Mutations in a minibinder modelled against Helicobacter bilis RlmH

Target, the rRNA large subunit m3Psi methyltransferase RlmH: MQYYSKACKGFGATLSFFNLFNKKIQEAQKQDSNIAKQSYTMAFSKYLDKQSVLLDAEGEKLTSIGFSRMIESYSTQSGIIKFFIAGAFGFEKEVLEQHKTISLSTLTFSHEIAKIVLVEQIYRSLSIINKHPYHKL

Starting minibinder, 74 residues: SPYSEAIKILKEILEDNPDMSKKNKKKIKKQIKLLKKLKKSGKKKFLTPKDLVNFLFDDDDDDDDVILALIVFN

Predicted structure:
């Protein structure tokens, strides 16, 4: 708690997670992997744009510093970033190719652990940016 | 404006998912109120350890998740 309390000071951001799982996705997942992947794309499609980052095991692997540079870029340019985590079958290949895609680890995480790691990395990034903004030099 | 963009996204989630739980609807409406307040006042929202604890212990089902995480910088 002391680590997070100290890191929280000076942060200017809001964070929200929304679970878009629905009955259509549930039914698609019973059929096959391609239909399941398509169902995630349908749920995400209206929200996918240039401010979107996909979390996928095959994405670019970032260090904590690399992640913080990414966060700072979005914070100074658009002021908003969206992260997307697909269901168990992952993203369609075409969607991965059309959007920025990162990997949090070489390990496979449950969605609960992936959310924790994402939150931790965002918090760490805001702490780094607040102490050592890349644009101040 | 990133607040206006975020508010638009949240309203679209409400409209596109009418069958979502009352808990989730209330959560989204509360976030819309917060973003509108921040946009109007120009005040900053500081992310606190309490926010992280609430987030980690949010009572989601253990079913499959299809997640959108939205971050709005002050």
């Amino acid at each position: 708690m002391q680590y997070y309390s100290k890191a929280c000071k000076g942060f200017g951001a809001t964070l929200s997670f929304f679970n878009l799982f629905n009955k259509k996705i549930q039914e698609a997942q019973k059929q096959d992997s391609n239909i399941a992947k398509q169902s995630y794309t349908m749920a995400f499609s209206k929200y996918l744009d240039k401010q979107s980052v996909l979390l996928d095991a095959e994405g670019e692997k970032l260090t904590s510093i690399g992640f913080s540079r990414m966060i700072e870029s979005y914070s100074t340019q658009s002021g908003i970033i969206k992260f997307f985590i697909a269901g168990a079958f992952g993203f369609e290949k075409e969607v991965l190719e059309q959007h920025k895609t990162i990997s949090l680890s070489t390990l496979t995480f449950s969605h609960e652990i992936a959310k924790i790691v994402l939150v931790e990395q965002i918090y760490r990034s805001l702490s780094i940016i607040n102490k050592h903004p890349y644009h101040k030099l | 404006s990133p607040y206006s963009e975020a508010i638009k996204i949240l309203k679209e989630i409400l409209e596109d998912n009418p069958d979502m739980s009352k808990k989730n609807k209330k959560k989204i409406k509360k976030q819309i109120k917060l973003l509108k307040k921040l946009k109007k006042s120009g005040k900053k929202k500081f992310l606190t350890p309490k926010d992280l604890v609430n987030f980690l212990f949010d009572d989601d089902d253990d079913d499959d998740d299809v997640i959108l995480a939205l971050i709005v910088f002050n």

In the starting model, the binder's C-terminal strand lay between two target strands, hydrogen-bonding to the backbone of G12–F18 on one side and I81–I85 on the other. The binder's first two helices lay near target F18, Y47 and I80, and its third helix met target I116, V119 and Y123. All structures and all changes in binding were computational predictions, and none was checked by experiment. Each step mutated the template, meaning the best design up to that point, and was compared with it.

The first step, L68Y in the binder's strand, made the modelled interface deteriorate. The leucine had rested against target Y47, K82 and F84 while its backbone paired with target F18. With tyrosine, no reliable binding arrangement emerged, suggesting that a large ring with a hydroxyl group fitted poorly there.

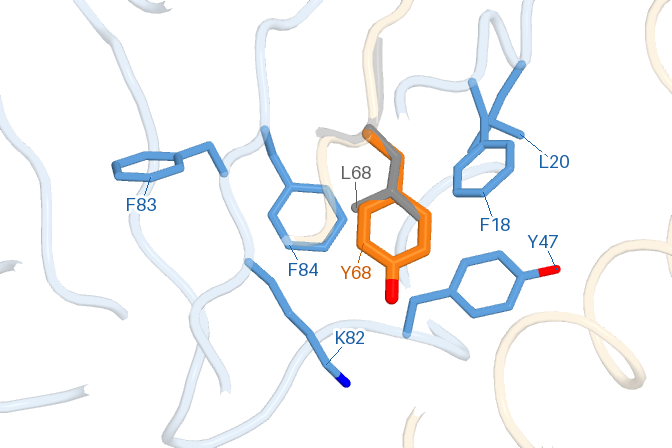
L68Y near target F18, Y47, K82 and F84, with the old side chain in gray, the new one in orange and target residues in blue. Dashes in these pictures mark polar contacts in a single prediction; only those that persist from model to model count as bonds in the text.

With L68I, the modelled interface improved. Isoleucine kept the backbone bond and the contacts with target Y47 and F84, and exchanged target K82 for the hydrophobic L20 and F44. Its branched shape, well suited to strands, probably also matched this nonpolar patch better. L68I entered the template.

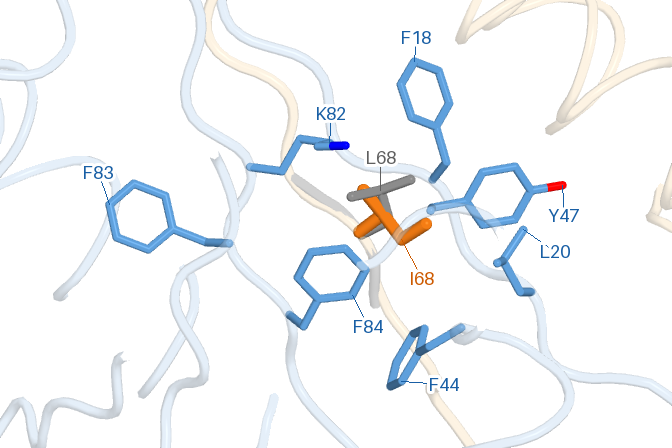
L68I among target L20, F44, Y47, K82 and F84.

A69Y, at the next strand position, led to a deterioration of the modelled interface. Alanine had touched target F17, and tyrosine reached further, to target I85, K115 and L118, with the backbone bond to target F83 intact. The extra contacts may have come at the cost of crowding, and the salt bridge from binder D59 to target K115 disappeared.

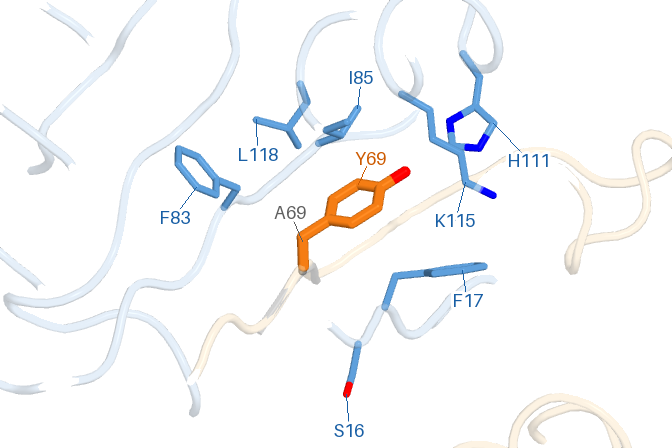
A69Y beside target F17, I85, K115 and L118.

The modelled interface deteriorated with A6D+F46P+F55Q, and the binder changed position. In the first helix, binder A6 had only grazed target I80, whereas the aspartate hydrogen-bonded to target T106 and L107, away from the original site. The loop proline lacked the phenylalanine's contacts with target K9, F11 and G12, and the glutamine in the third helix lacked those with target L15 and V119. No single mutation could be held responsible.

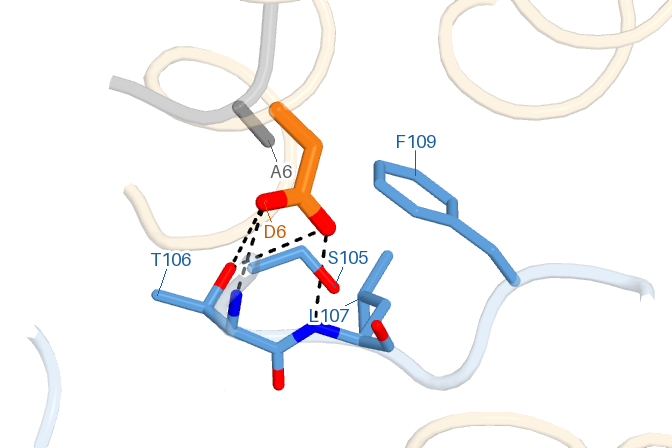
A6D near target S105, T106, L107 and F109, with the old binder superimposed on the new pose.

A69L also caused the modelled interface to deteriorate. Leucine added contacts with target L15, F83 and L118 to the existing one with F17. Since both an aliphatic and an aromatic replacement touched more of the target and fared worse, the position seemed to favor a small side chain.

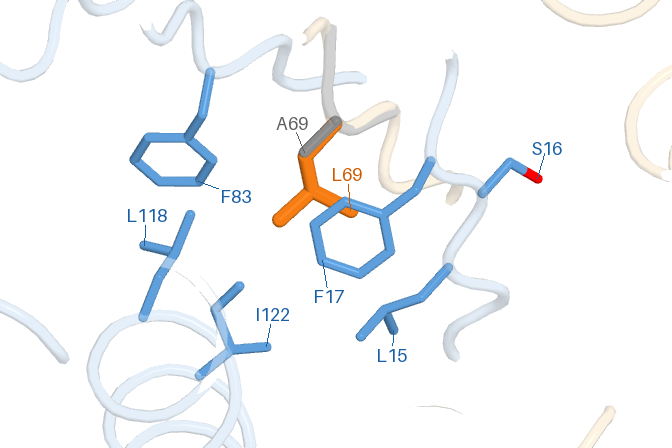
A69L among target L15, F17, F83 and L118.

D59A, in the acidic loop before the binder's strand, improved the modelled interface. The aspartate's salt bridge with target K115 was lost and alanine made no lasting contact, although binder I67 regained its packing against target I85. These contacts did not clearly explain the gain, though less charge in a run of aspartates may have helped. The mutation was retained.

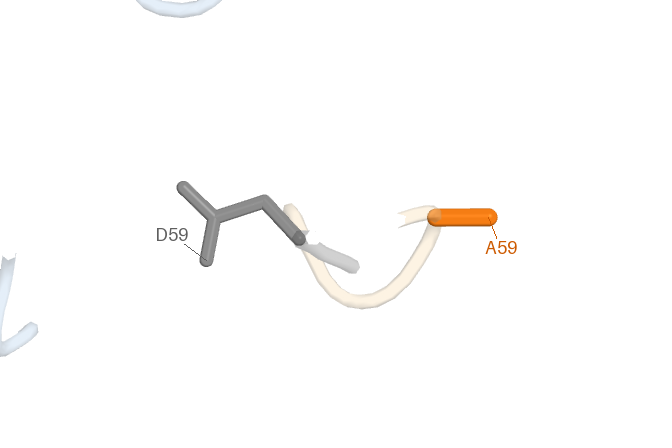
D59A, with the old binder superimposed on the new pose and no target residue near enough to be drawn.

An improvement in the modelled interface followed I9F, in the first helix. In the template, isoleucine only brushed target K82, while phenylalanine lay against both K82 and Y47. A ring can cover a lysine's aliphatic stem and pack with a tyrosine, so it plausibly filled unused space. Binder E5 also gained a hydrogen bond to target Q51, and I9F was carried forward.

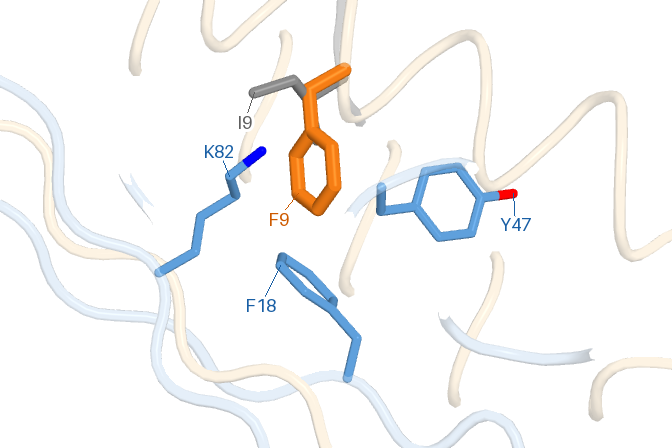
I9F next to target F18, Y47 and K82.

When A6D was made alone, the modelled interface deteriorated sharply. Alanine had made only marginal contact with target I80, yet the aspartate variant could not be placed on the target with confidence. A larger, charged group may have been hard to accommodate beside that hydrophobic residue.

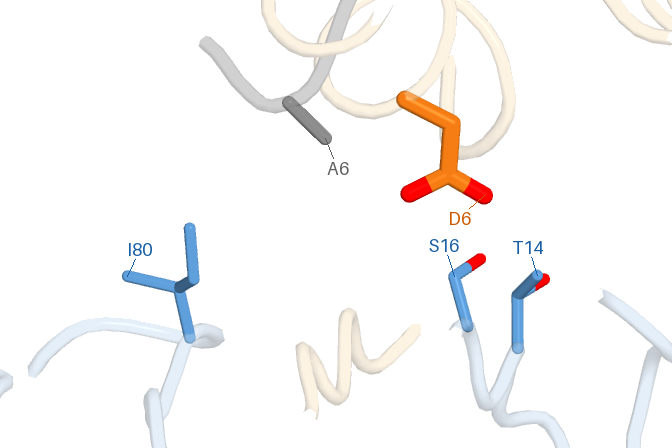
A6D near target T14, S16 and I80.

D62S+I71L+F73S improved the modelled interface. The loop residue at binder position 62 remained peripheral, skimming target H111 in place of E112. In the strand, the new leucine kept contacts with target L15, I81 and I122 and exchanged target F83 for target I71. Serine gave up the phenylalanine's broad packing, including that on target A13 and I81, but hydrogen-bonded to target S75 and kept the backbone bond to target G79. All three mutations joined the template, and their separate contributions remained unknown.

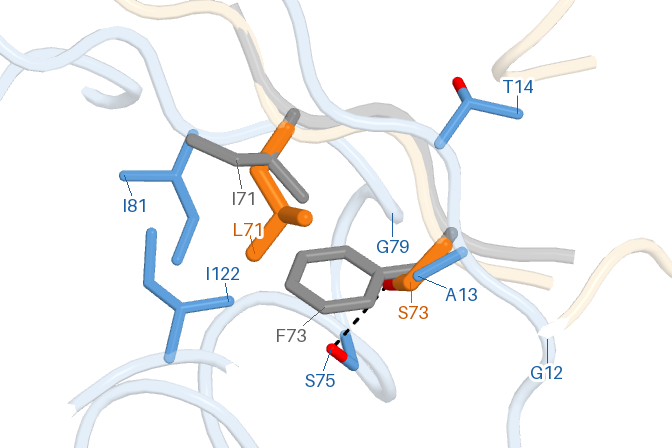
I71L+F73S with target A13, S75, G79, I81 and I122.

A6L produced a large deterioration of the modelled interface. The alanine's light touch on target I80 gave way to a model with no dependable pose. Because a hydrophobic replacement fared as badly as aspartate, size was a likelier explanation than charge alone, either at the interface or within the binder's own fold.

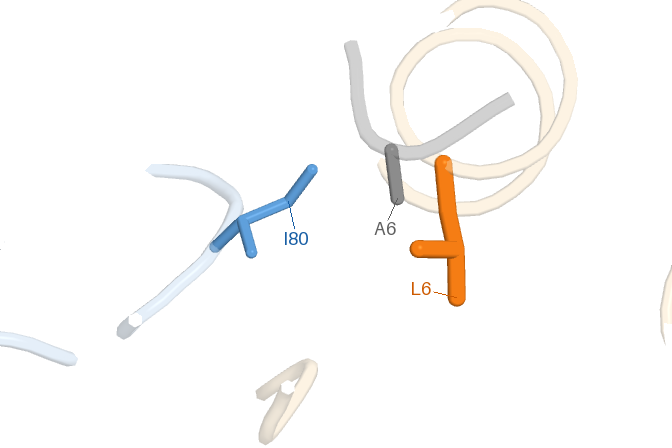
A6L beside target I80.

N74D, at the binder's C terminus, left the modelled interface essentially unchanged. Both residues bonded to target G12 through the backbone, which presumably made the side chain unimportant. The template kept asparagine.

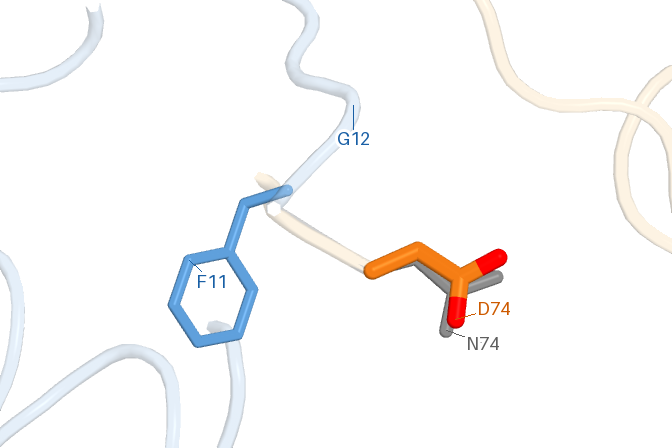
N74D near target F11 and G12.

With L47F+A69Y+L70M, the modelled interface deteriorated. The loop phenylalanine added target Y123 to the leucine's contacts with L15 and L126, and the strand methionine added target I80 and K82 to F18. Tyrosine again extended to target I85, K115 and L118, while binder D63 and D65 lost hydrogen bonds to target H111. A69Y had been unfavorable alone and was a plausible cause, so the other mutations could not be judged.

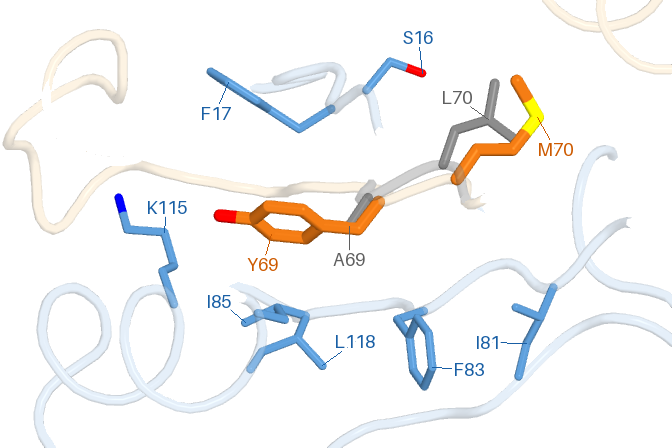
A69Y+L70M with target F17, F83, I85, K115 and L118.

The modelled interface deteriorated markedly with V72L, in the strand. The backbone bond to target T14 persisted and leucine newly touched target I80, but binder E5 lost its bond to target Q51. Leucine is longer than valine and less inclined to form strands, which may have mattered, although the contacts alone did not account for so large a loss.

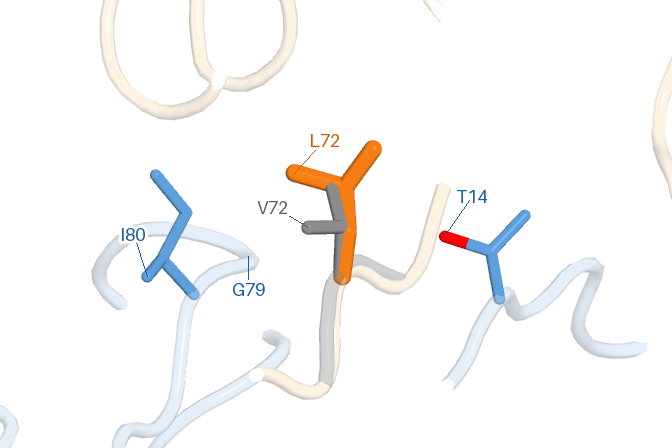
V72L near target T14, G79 and I80.

D65N, in the acidic loop, made no appreciable difference to the modelled interface. The aspartate had touched target N19 and bonded through its backbone to target H111. Asparagine kept that bond and added others to target N19 and E112, but binder D63 lost its own bond to H111. The changes may have offset each other, and the mutation was not adopted.

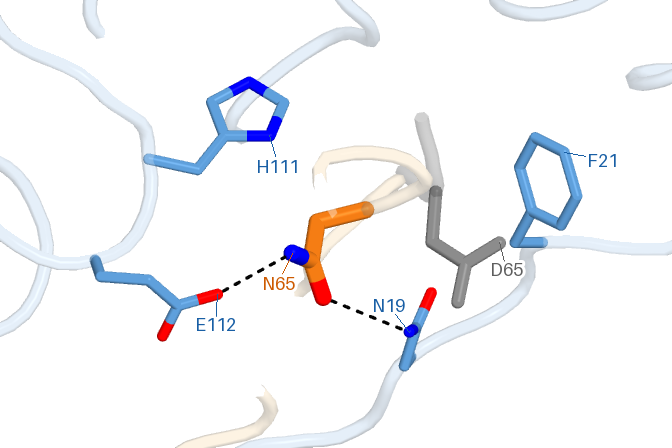
D65N with target N19, F21, H111 and E112.

V66I+A69L+L70Q brought a steep deterioration of the modelled interface. Just before the strand, isoleucine occupied the same pocket as valine, formed by target L20, I25, Y40, F44 and A86. Leucine at binder position 69 lost target F17 and reached L15 and I122, while glutamine at position 70 left target F18 for K82. A69L had already been unfavorable, and the loss of nonpolar packing on F18 may have added to the cost, but the effects were not separated.

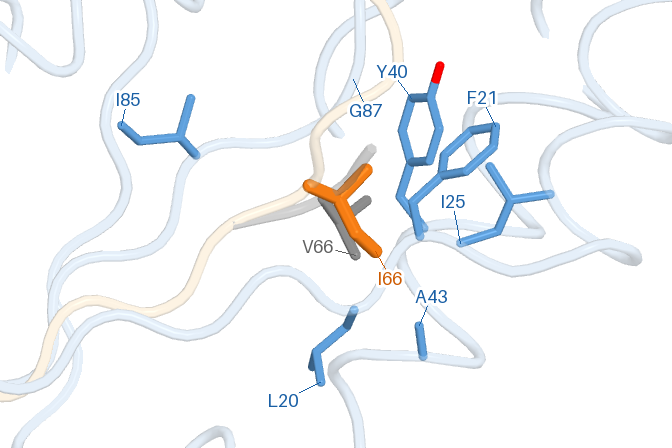
V66I among target L20, F21, I25 and Y40.

The modelled interface held about steady with E5Q, in the first helix. Glutamine reproduced the glutamate's hydrogen bond to target Q51 and its contact with target I80, suggesting that the charge was dispensable. The template was left as it was.

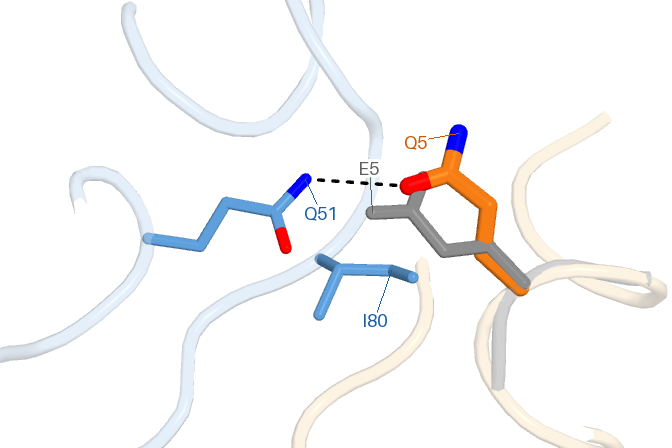
E5Q beside target Q51 and I80.

L52D, in the third helix, made the modelled interface deteriorate substantially. Leucine had packed against target V119 and Y123, whereas aspartate found no stable partner. Nearby, binder P49 lost target Y123 and binder L47 lost target L126. A short, charged side chain was probably unable to hold this region against the hydrophobic face of the target helix.

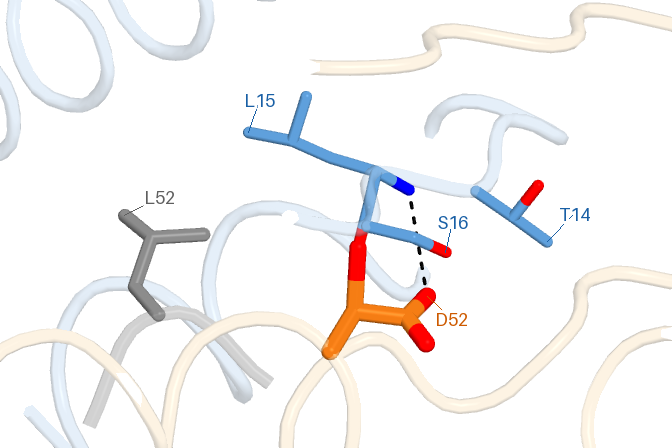
L52D near target T14, L15 and S16, with the old binder superimposed on the new pose.

A large deterioration of the modelled interface accompanied P2V+I28M+I68T. Valine in the first helix kept the proline's contacts with target G79 and I80, and methionine in the second still met target F18. In the strand, threonine preserved the backbone bond and the contact with target F84 but lost target L20. A smaller, more polar residue on that hydrophobic patch was a reasonable suspect, though it was not tested alone.

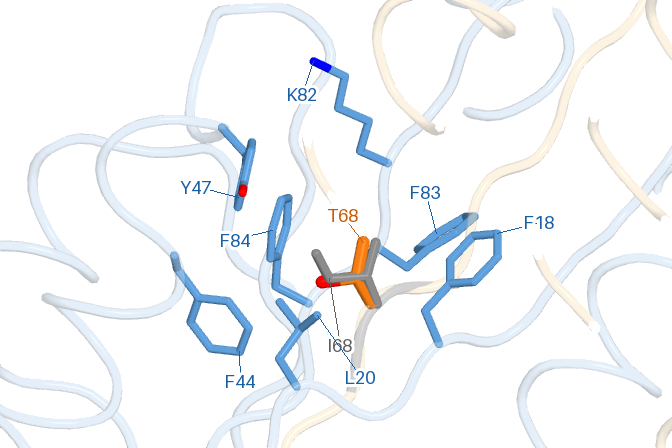
I68T among target F18, L20, F44 and F84.

With L70E, the modelled interface deteriorated strongly. The backbone bond to target S16 survived, but the side chain left target F18 for K82, as glutamine had, without forming a salt bridge. Binder P2 also lost target I80, and binder E5 lost target Q51. The position appeared to need a nonpolar group against F18.

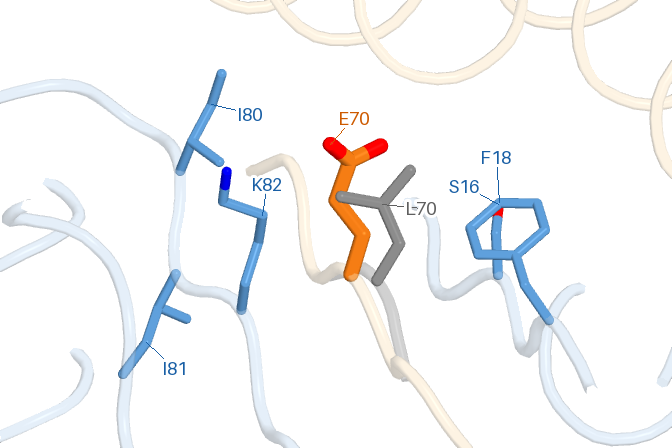
L70E with target S16, F18, I80 and K82.

The best design overall carried I9F+D59A+D62S+L68I+I71L+F73S. Its modelled interface was greatly improved over the start and was predicted with confidence.

Final minibinder: SPYSEAIKFLKEILEDNPDMSKKNKKKIKKQIKLLKKLKKSGKKKFLTPKDLVNFLFDADDSDDDVIIALLVSN

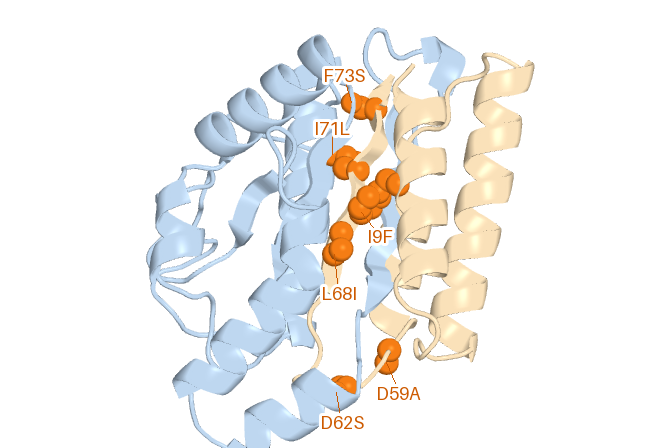
The final complex, with the target in pale blue, the binder in pale orange and side chains that differ from the start as orange spheres.

Taken together, the predictions favored a binder strand paired with the target's backbone on both sides and carrying closely fitted side chains. Binder V66 and I67 supplied hydrophobic packing at the start of the strand. Position 68 did best with isoleucine against target L20 and F84, position 69 with alanine against target F17 and F83, position 70 with leucine against target F18, and position 72 with valine. Leucine at 71 and serine at 73, the latter bonded to target S75, were favored as part of a combination. Outside the strand, the models favored an aromatic residue at binder position 9 against target Y47 and K82, alanine at position 6, and a hydrophobic residue at position 52 against target V119 and Y123.

The predictions argued against enlarging binder positions 6, 69 or 72, placing tyrosine at 68, or putting an acidic residue at 52 or 70. Acid and amide side chains were about equivalent at binder positions 5, 65 and 74, and position 59 did better without its salt bridge. Extra contacts often came with a poorer modelled interface, so the fit of a side chain appeared to matter more than how much of the target it touched.